User: The target is a phosphate transport regulator from Archaea, possibly one domain of it, and the binder is an 81-residue minibinder.
Target sequence: MVNSGFLKRIMVVGEKHVLGEMTVYMDMAQEATSLLHEMLDTNPKRMLEINEKIRVLERKGDNYGMQLTHEITSGAISSNLMDNLLNLTDKCDDILDKTHYLSREIKRMNIDYKRSNGTAIMASSYRTFMTMIEKSQEAIKSVSTMFSDTNMDSLKNERKKIEVLEEAVDELKDNLIDEIYRNADSLHFLVYDHLMSLVHKIDDMVDDCEDISDILMNIILSVSK
Starting binder sequence: QKNFLTRPERRALLRELDRRLQAVRGRVSRKSYDLAQIVLDAAVRVVNSGDESEEALERFDALARIAQYYIAKLERAAANQ

Predicted structure:
């Protein structure tokens, strides 16, 4: 039982070490999102290469997540923080899972069905996705900084950056959904479904970053009293 | 305050969680199954250590609760297929 709450530290060494190791997920997510950004504006041969590279990254993320889960449950981490640290691991892995989902969907539409039909709405939507991914990359960088930094002012600043980015991505999503609806009568169902799936999934990646920032703030508050 | 399970009760809980986890094998993703197995194995190690301190009992309770959560999630996923 912790009886000296006055002298309570923010985190013990083992827990800070685990958070620092989660930056490896962010490095993989940064690579995967860079590949996705290129995939949206490239040729079919390169799209196939990118899909394979992202699949490999997602597999590396799965293995790394099992390693972190083993470390978190190994007895070096206080029992009151295990749930939150496992939740963080799950959320970081979700970002990689979403990058793989996105790459498969882009491959499906543009290669497997050969539906690169060049409609104006599909081309403009892909440009919007590229902008949303750029903002997602900024959010991923902020998350990585938060994992490495336990200074409260720095954590609050990075969390605020993520909130601004999520609002910007949400606005881009809403505007694009309205544009898709205005053009719906001229869209094949598969194109409509493709664009809606992508816009929501990309927005979900930024939401994951915001969720990670919220969980980390909760961890800090729970140990800093 | 919390009542801790006795050692026989902790072992019975772990056997039940193991049966539930085995029942979803092959019906859920290998990754999700393996993550649940890691947590369950950690709970088993706490019981097998023989440590009956309050800290060890609290650690078992946390691990068992997390394992139950993961297994229940897998059971829902398997039922939705």
What does the site on the target look like, and how does the binder meet it?

Reply: The site is mostly helical, with a short loop around the target's Gly75 and Ile77. It mixes two characters. Met66, Thr69, Thr73, Met82 and Leu86 offer greasy or mildly polar surface, while Asp62, Asp83, Asp90, Asp93 and Asp97 make much of the rest strongly acidic.

The binder uses two helices. On helix 2, Lys31 forms salt bridges with the target's Asp62, Asp93 and Asp97, while Asp34, Leu35, Ile38 and Ala42 pack along Met66, Thr69, His70 and Thr73. On helix 3, the Arg59 side chain hydrogen-bonds to the target's backbone at Thr73 and Ile77, Leu63 and Ile66 cover Thr73, Met82 and Leu86, Arg65 pairs with Asp83, and Tyr70 hydrogen-bonds to Asp90.

The structures are computed, and each verdict on binding is a prediction drawn from a modelled interface; nothing here is measured.

User: Step 1 puts phenylalanine in place of Asp34, isoleucine in place of Leu35 and asparagine in place of Leu63. Better, worse or a tie?

Reply: Worse, by a wide predicted margin, so the reference stays as it is. In the reference, Asp34 and Leu35 lie against the target's Met66, with Leu35 also reaching Thr69, and Leu63 sits on Thr73 and Met82. With all three mutations, the model finds no placement it can trust, so there are no new contacts to read. Polar asparagine is probably a poor stand-in for leucine beside Met82, but the three mutations share the loss.

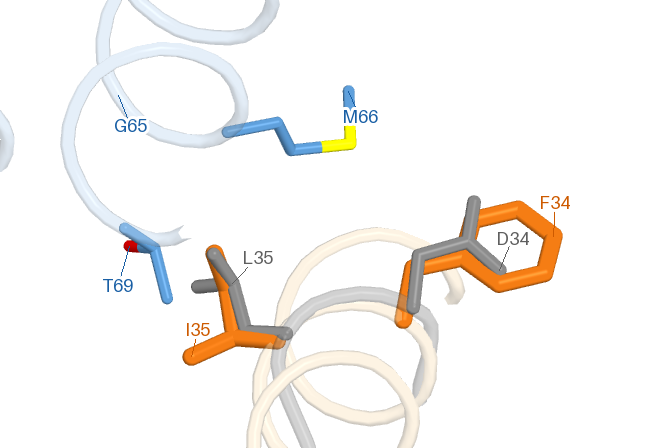
Close-up of isoleucine in place of Leu35 and phenylalanine in place of Asp34, near the target's Gly65, Met66 and Thr69, with the old side chains gray, the new ones orange and the target's residues blue. Only one of the repeated predictions is pictured each time, with dashes for its possible hydrogen bonds; some don't hold up in repeat predictions, and the text doesn't count them.

User: Step 2 places glutamine for Val46, leucine for Ala67 and lysine for Tyr70. Does predicted binding go up, down or stay flat?

Reply: Flat, as far as the prediction can tell, and the reference is kept. Val46 on helix 2 and Ala67 on helix 3 have no steady contact with the target, and neither do their replacements. The visible change is at position 70, where tyrosine's hydrogen bond to the target's Asp90 gives way to a salt bridge from lysine. Both side chains can engage an acid, which may be why the exchange comes out even.

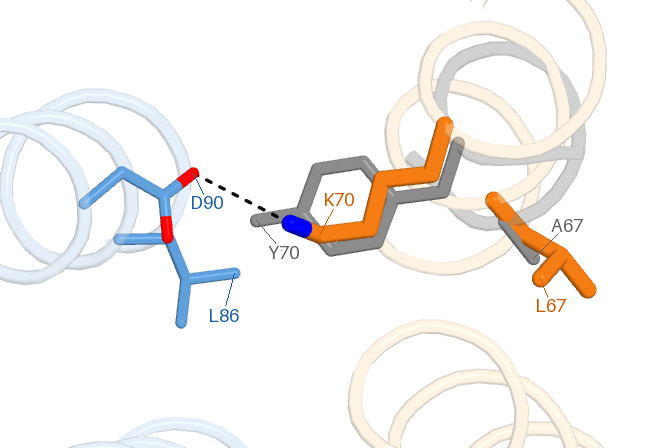
Close-up of lysine in place of Tyr70 and leucine in place of Ala67, near the target's Leu86 and Asp90.

User: Step 3 combines glutamine in place of Ala42, tyrosine in place of Arg59 and valine in place of Leu63. Does that cost us anything in binding to the target?

Reply: Yes, a large loss is predicted, and none of the three is carried forward. These residues work around the same patch: Ala42 packs on the target's Thr73, Leu63 on Thr73 and Met82, and Arg59 spans the nearby loop with side-chain hydrogen bonds to the backbone. After the changes, the modelled pose is too uncertain to show what replaces those contacts. Valine is smaller than leucine and may fill less of the space by Met82, though the step can't separate its effect from the others.

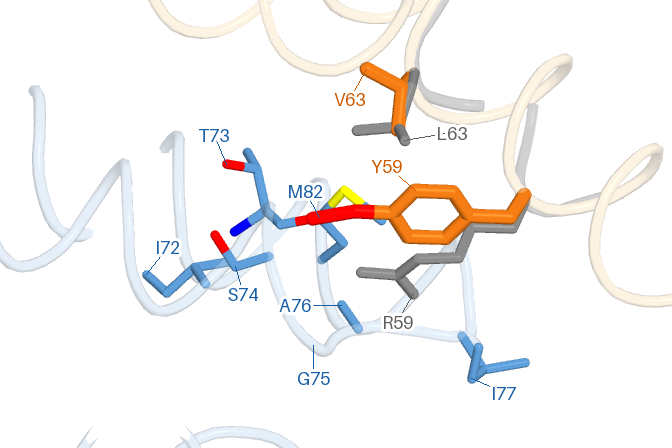
Close-up of tyrosine in place of Arg59 and valine in place of Leu63, near the target's Thr73, Gly75, Ile77 and Met82.

User: Step 4 is a single mutation, glutamine in place of Ala62. Is binding preserved?

Reply: No, it is predicted to be reduced, and Ala62 stays. This helix 3 alanine only grazes the target's Ser79 and Met82. Glutamine packs more firmly on Ser79, so on contacts alone one might expect a gain. The contacts don't explain the drop; a tally of touches is not the whole story.

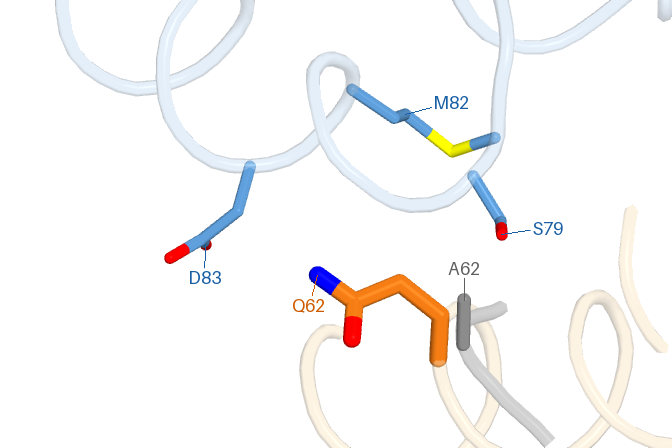
Close-up of glutamine in place of Ala62, near the target's Ser79, Met82 and Asp83.

User: Step 5 tests asparagine in place of Arg59, alone this time. Better, worse or a tie?

Reply: Worse, according to the prediction, so the arginine remains in the reference. Arg59 hydrogen-bonds through its side chain to the target's backbone at Thr73 and Ile77, and packs on Gly75 and Met82. Asparagine keeps none of that and makes only a slight contact with Ser79. It is much shorter than arginine, so it probably can't cover the same stretch of loop.

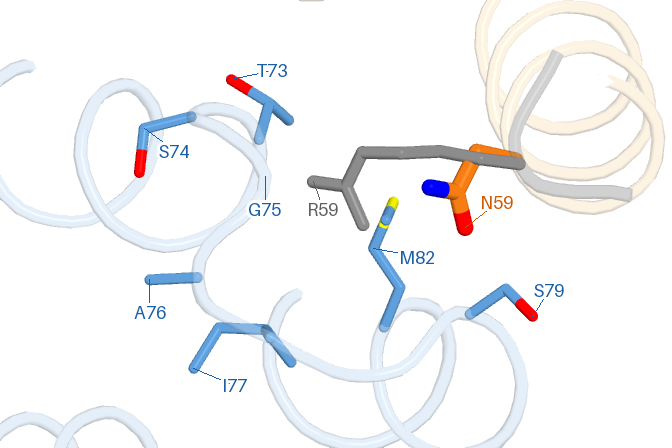
Close-up of asparagine in place of Arg59, near the target's Thr73, Gly75, Ile77, Ser79 and Met82.

User: Step 6 swaps in leucine for Ile38. Up, down or flat?

Reply: Down, by prediction, and Ile38 is retained. Both side chains pack on the target's Met66, Thr69 and His70, so the direct contacts look alike. The recorded loss is elsewhere: Arg59 no longer hydrogen-bonds to the backbone of Thr73. Leucine is as greasy as isoleucine but branches differently, and that difference in shape may disturb the fit indirectly.

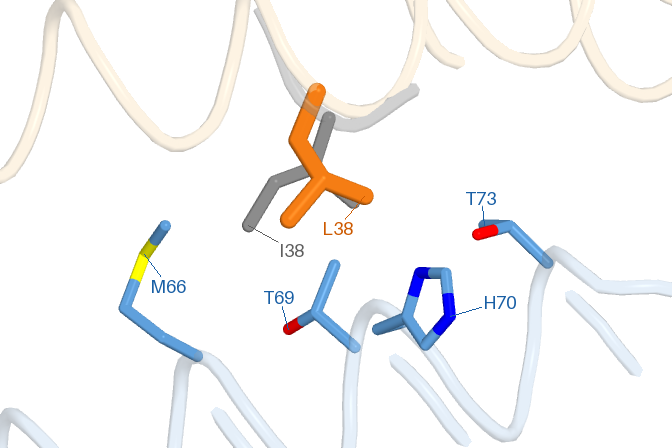
Close-up of leucine in place of Ile38, near the target's Met66, Thr69, His70 and Thr73.

User: Step 7 brings leucine in place of Lys31, threonine in place of Ile38 and threonine in place of Arg59. Does it cost us any binding?

Reply: Yes, and the predicted cost is large; the reference doesn't change. Lys31 supplies salt bridges to three of the target's aspartates, Ile38 packs on the helix at Met66, Thr69 and His70, and Arg59 holds the loop. No reliable pose emerges for the triple variant. Threonine is short and uncharged, so it is unlikely to replace Arg59's reach, but the blame can't be divided among the three.

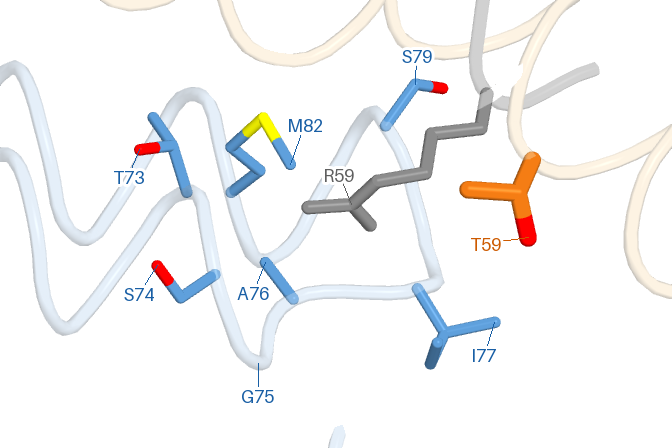
Close-up of threonine in place of Arg59, near the target's Thr73, Gly75, Ile77, Ser79 and Met82.

User: Step 8 replaces Lys31 with arginine. Is binding preserved in that variant?

Reply: No, the model expects it to be reduced, so Lys31 stays. Arginine keeps the positive charge and the salt bridges with the target's Asp62 and Asp93, and it packs on both. What disappears is the pairing with Asp97. That may contribute, but it is a modest change in contacts, and keeping the charge is evidently not enough to keep the predicted binding.

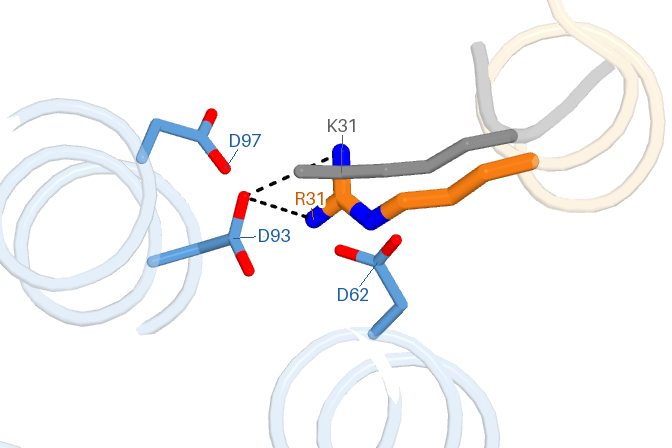
Close-up of arginine in place of Lys31, near the target's Asp62, Asp93 and Asp97.

User: Step 9 puts arginine in place of Tyr69. Better, worse or a tie?

Reply: Better, on the model's prediction, and Arg69 joins the reference. Tyr69, on helix 3, has no steady contact with the target. Arginine forms a salt bridge with the target's Asp83. The likely reason is simple: a positive charge now meets an acid where the old side chain was contributing little. As this is the only mutation, the predicted gain belongs to it.

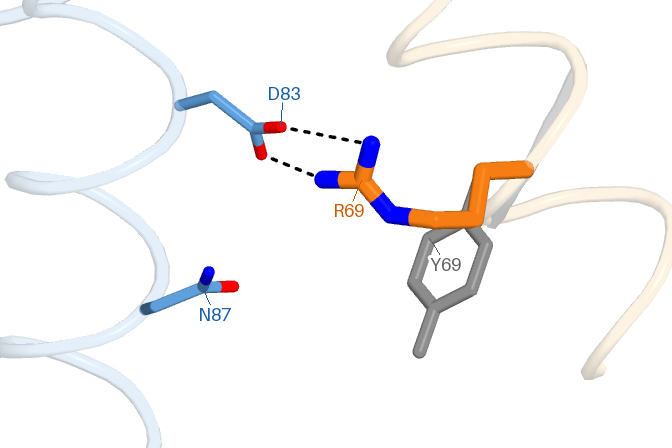
Close-up of arginine in place of Tyr69, near the target's Asp83 and Asn87.

User: Starting from the reference with Arg69, step 10 introduces asparagine for Arg59, isoleucine for Leu63 and histidine for Arg69. Up, down or flat?

Reply: Sharply down, by prediction, and all three are dropped. In this reference, Arg59 packs on the target's Gly75 and hydrogen-bonds to the backbone of Ile77, Leu63 covers Thr73 and Met82, and Arg69 pairs with Asp83. The variant gives no dependable pose. Asparagine at 59 already looks unfavorable by itself in step 5, and histidine carries a weaker positive charge than arginine, so both may contribute.

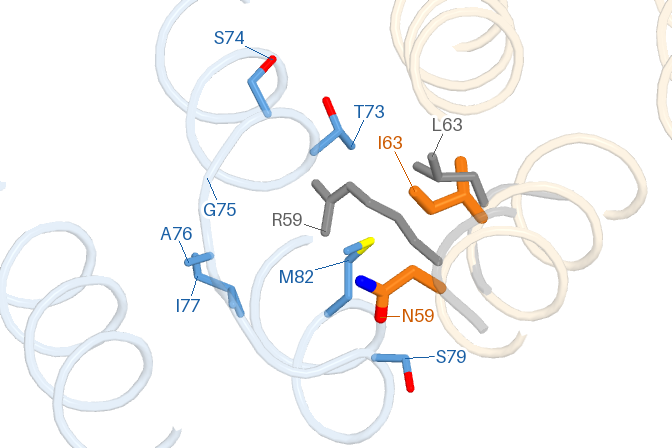
Close-up of asparagine in place of Arg59 and isoleucine in place of Leu63, near the target's Thr73, Gly75, Ile77 and Met82.

User: Step 11 returns to position 62, with glutamic acid in place of the alanine. Does this one cost us anything?

Reply: No cost is predicted; binding holds about level, and the reference keeps Ala62. Glutamic acid puts a negative charge close to the target's Asp83, which should be mildly unfavorable. Meanwhile, the binder's Asp34 gains packing on Met66, which may offset it.

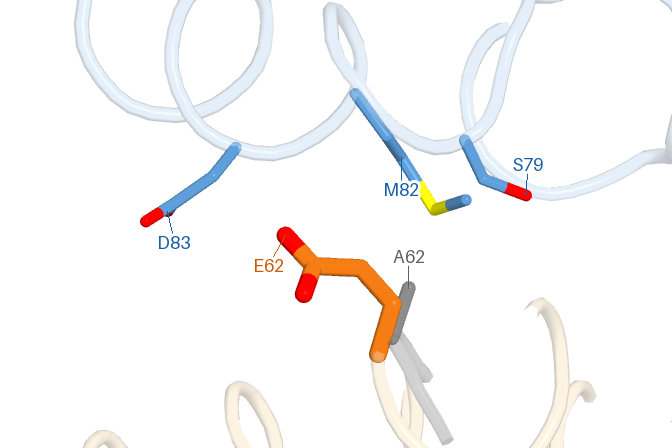
Close-up of glutamic acid in place of Ala62, near the target's Ser79, Met82 and Asp83.

User: Step 12 has histidine in place of Leu35, lysine in place of Glu55 and isoleucine in place of Leu63. Is binding preserved?

Reply: No, it is predicted to fall a long way, and the reference stands. Histidine at 35 keeps the contact with the target's Met66 but loses Thr69. Isoleucine at 63 keeps Met82 but loses Thr73. Position 55 touches nothing before or after. There are gains elsewhere: Asp34 packs on Met66, Ile66 on Met82, and Tyr70 hydrogen-bonds to Asp90. They evidently don't compensate, perhaps because greasy packing is thinned at two places at once.

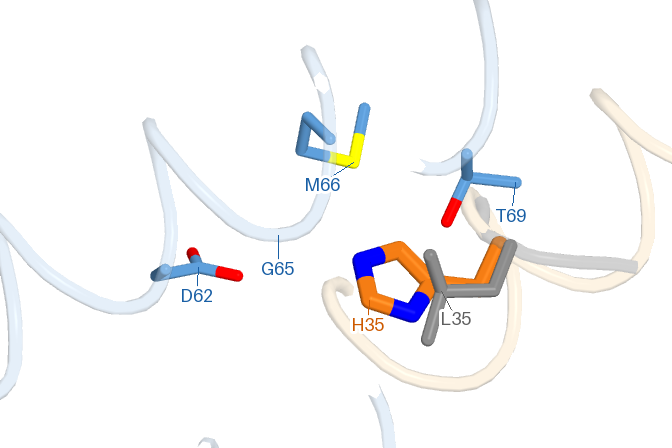
Close-up of histidine in place of Leu35, near the target's Asp62, Gly65, Met66 and Thr69.

User: Step 13 tries tyrosine in place of Lys31. Better, worse or a tie?

Reply: A tie, as predicted, so Lys31 is kept. Tyrosine gives up all three salt bridges, yet it packs on the target's Asp62, Met66 and Asp93, and Asp34 also gains packing on Met66. Its broad aromatic face may make up for the missing charge. Set beside the arginine of step 8, this suggests that charge alone doesn't decide what works at position 31.

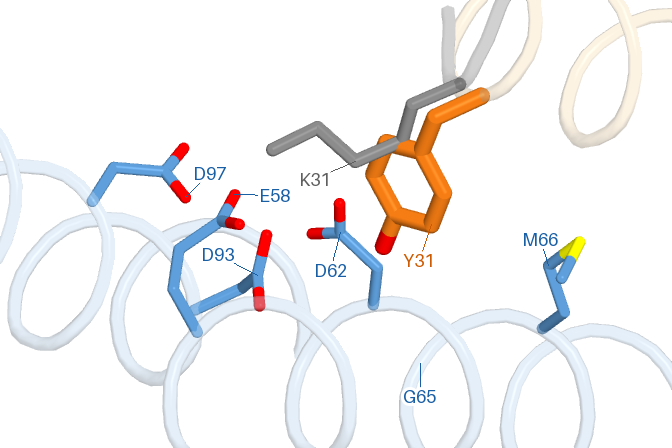
Close-up of tyrosine in place of Lys31, near the target's Glu58, Asp62, Met66, Asp93 and Asp97.

User: Step 14 sets asparagine in place of Ala42, methionine in place of Glu55 and tyrosine back in place of Arg69. Up, down or flat?

Reply: Down, and the predicted drop is large; nothing is carried forward. Asparagine at 42 actually adds contacts, with a hydrogen bond to the target's Thr73 and packing on Thr73 and Ser74. Ile66 gains Met82 as well, and position 55 remains out of contact. Tyrosine at 69, however, gives up the salt bridge with Asp83, in keeping with step 9. That probably accounts for part of the loss, but the contacts don't explain its full size.

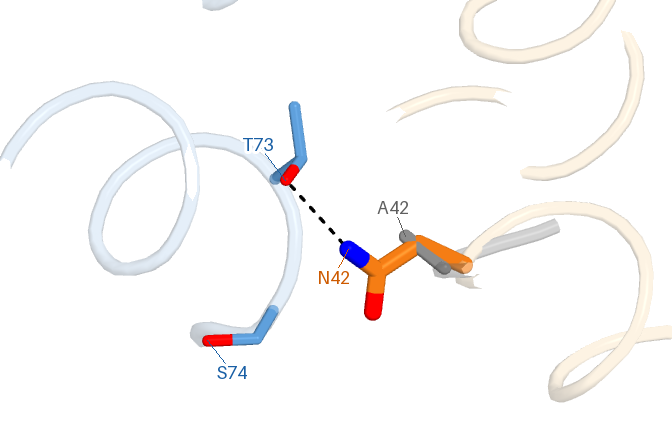
Close-up of asparagine in place of Ala42, near the target's Thr73 and Ser74.

User: Step 15 takes glycine in place of Val28, lysine in place of Leu35 and arginine in place of Tyr70. Does that cost us any binding?

Reply: No, it is predicted to gain binding, and all three mutations enter the reference. Lysine at 35 keeps its packing on the target's Met66, loses Thr69 and adds a salt bridge with Asp90. Tyr70 merely brushes Leu86 in the previous reference, whereas arginine there also pairs with Asp90. Asp34 and Ile66 gain packing on Met66 and Met82. Val28 lies in a binder loop, away from the target both before and after. Two new positive charges near an acid plausibly help, but the step doesn't say how much each mutation contributes.

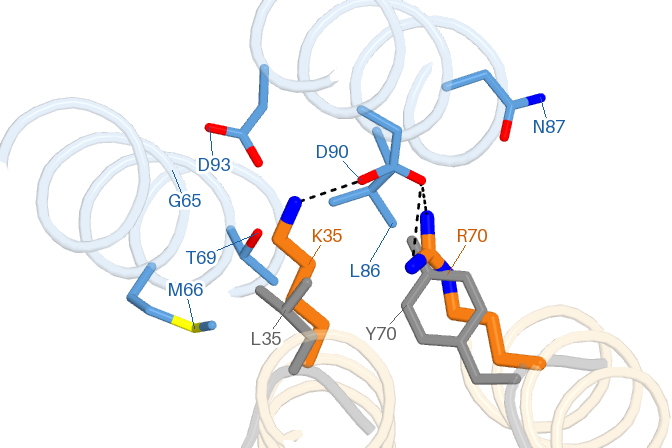
Close-up of lysine in place of Leu35 and arginine in place of Tyr70, near the target's Met66, Thr69, Leu86 and Asp90.

User: Step 16 builds on that with methionine in place of Asp34, arginine in place of Gln37 and lysine in place of Arg59. Is binding preserved?

Reply: Yes, it is essentially preserved in the prediction, with no improvement, so the reference is unchanged. Methionine at 34 still packs on the target's Met66, and position 37 stays out of contact. Lysine at 59 hydrogen-bonds through its side chain to the backbone of Thr73 and Gly75, and packs on Met82 rather than Gly75. The binder's Arg45 also gains a hydrogen bond to Ser74. Lysine is long and positively charged like arginine, which may be why it can serve the loop.

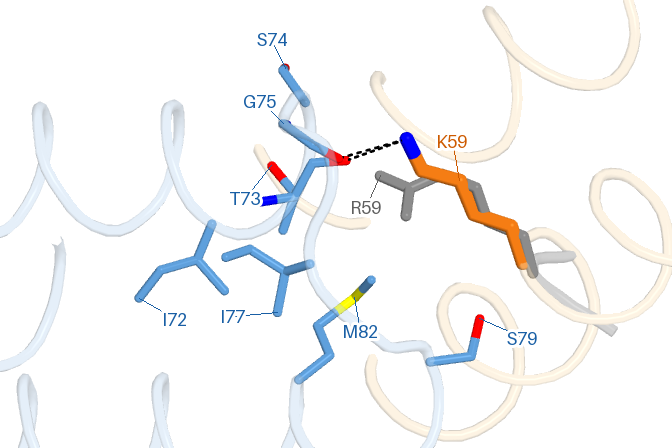
Close-up of lysine in place of Arg59, near the target's Thr73, Gly75, Ile77 and Met82.

User: Which design stands as the overall best?

Reply: The one from step 15, carrying Gly28, Lys35, Arg69 and Arg70. It is predicted to bind far better than the starting design, with a confidently modelled interface.
Final binder sequence: QKNFLTRPERRALLRELDRRLQAVRGRGSRKSYDKAQIVLDAAVRVVNSGDESEEALERFDALARIAQRRIAKLERAAANQ

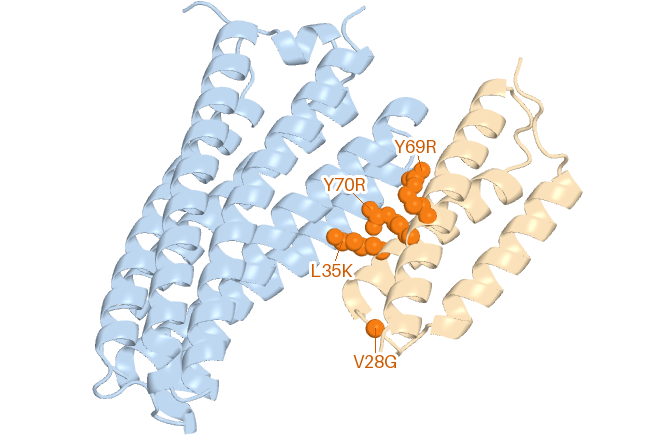
The whole final complex, with the target in pale blue, the binder in pale orange and the side chains that differ from the start as orange spheres.

User: So what does this target want from a binder?

Reply: The predictions favor positive charge opposite its acids, around a well-fitted greasy core. Arginine at 69, facing Asp83, is the clearest case, since it is tested alone. Lysine at 35 and arginine at 70, both facing Asp90, come with a predicted gain, but only together and alongside Gly28. Position 31 suits lysine; tyrosine ties with it, and arginine does worse.

Position 59 wants a long, positively charged side chain that can reach the loop's backbone. Asparagine alone is unfavorable there, while lysine appears in a variant that holds level. Position 38 favors isoleucine over leucine. Leucine at 63 is worth keeping: asparagine, valine and isoleucine all appear in much weaker variants, though never alone. The same caution applies to Ala42, where glutamine and asparagine are tried only in combinations.

What to avoid is shortening the side chain at 59, giving up the charge at 69, or changing several core positions at once. Nor should added contacts be taken as proof of a gain: glutamine at 62 packs better on Ser79 and is still predicted to bind less well. Whether any of these designs really binds remains unknown.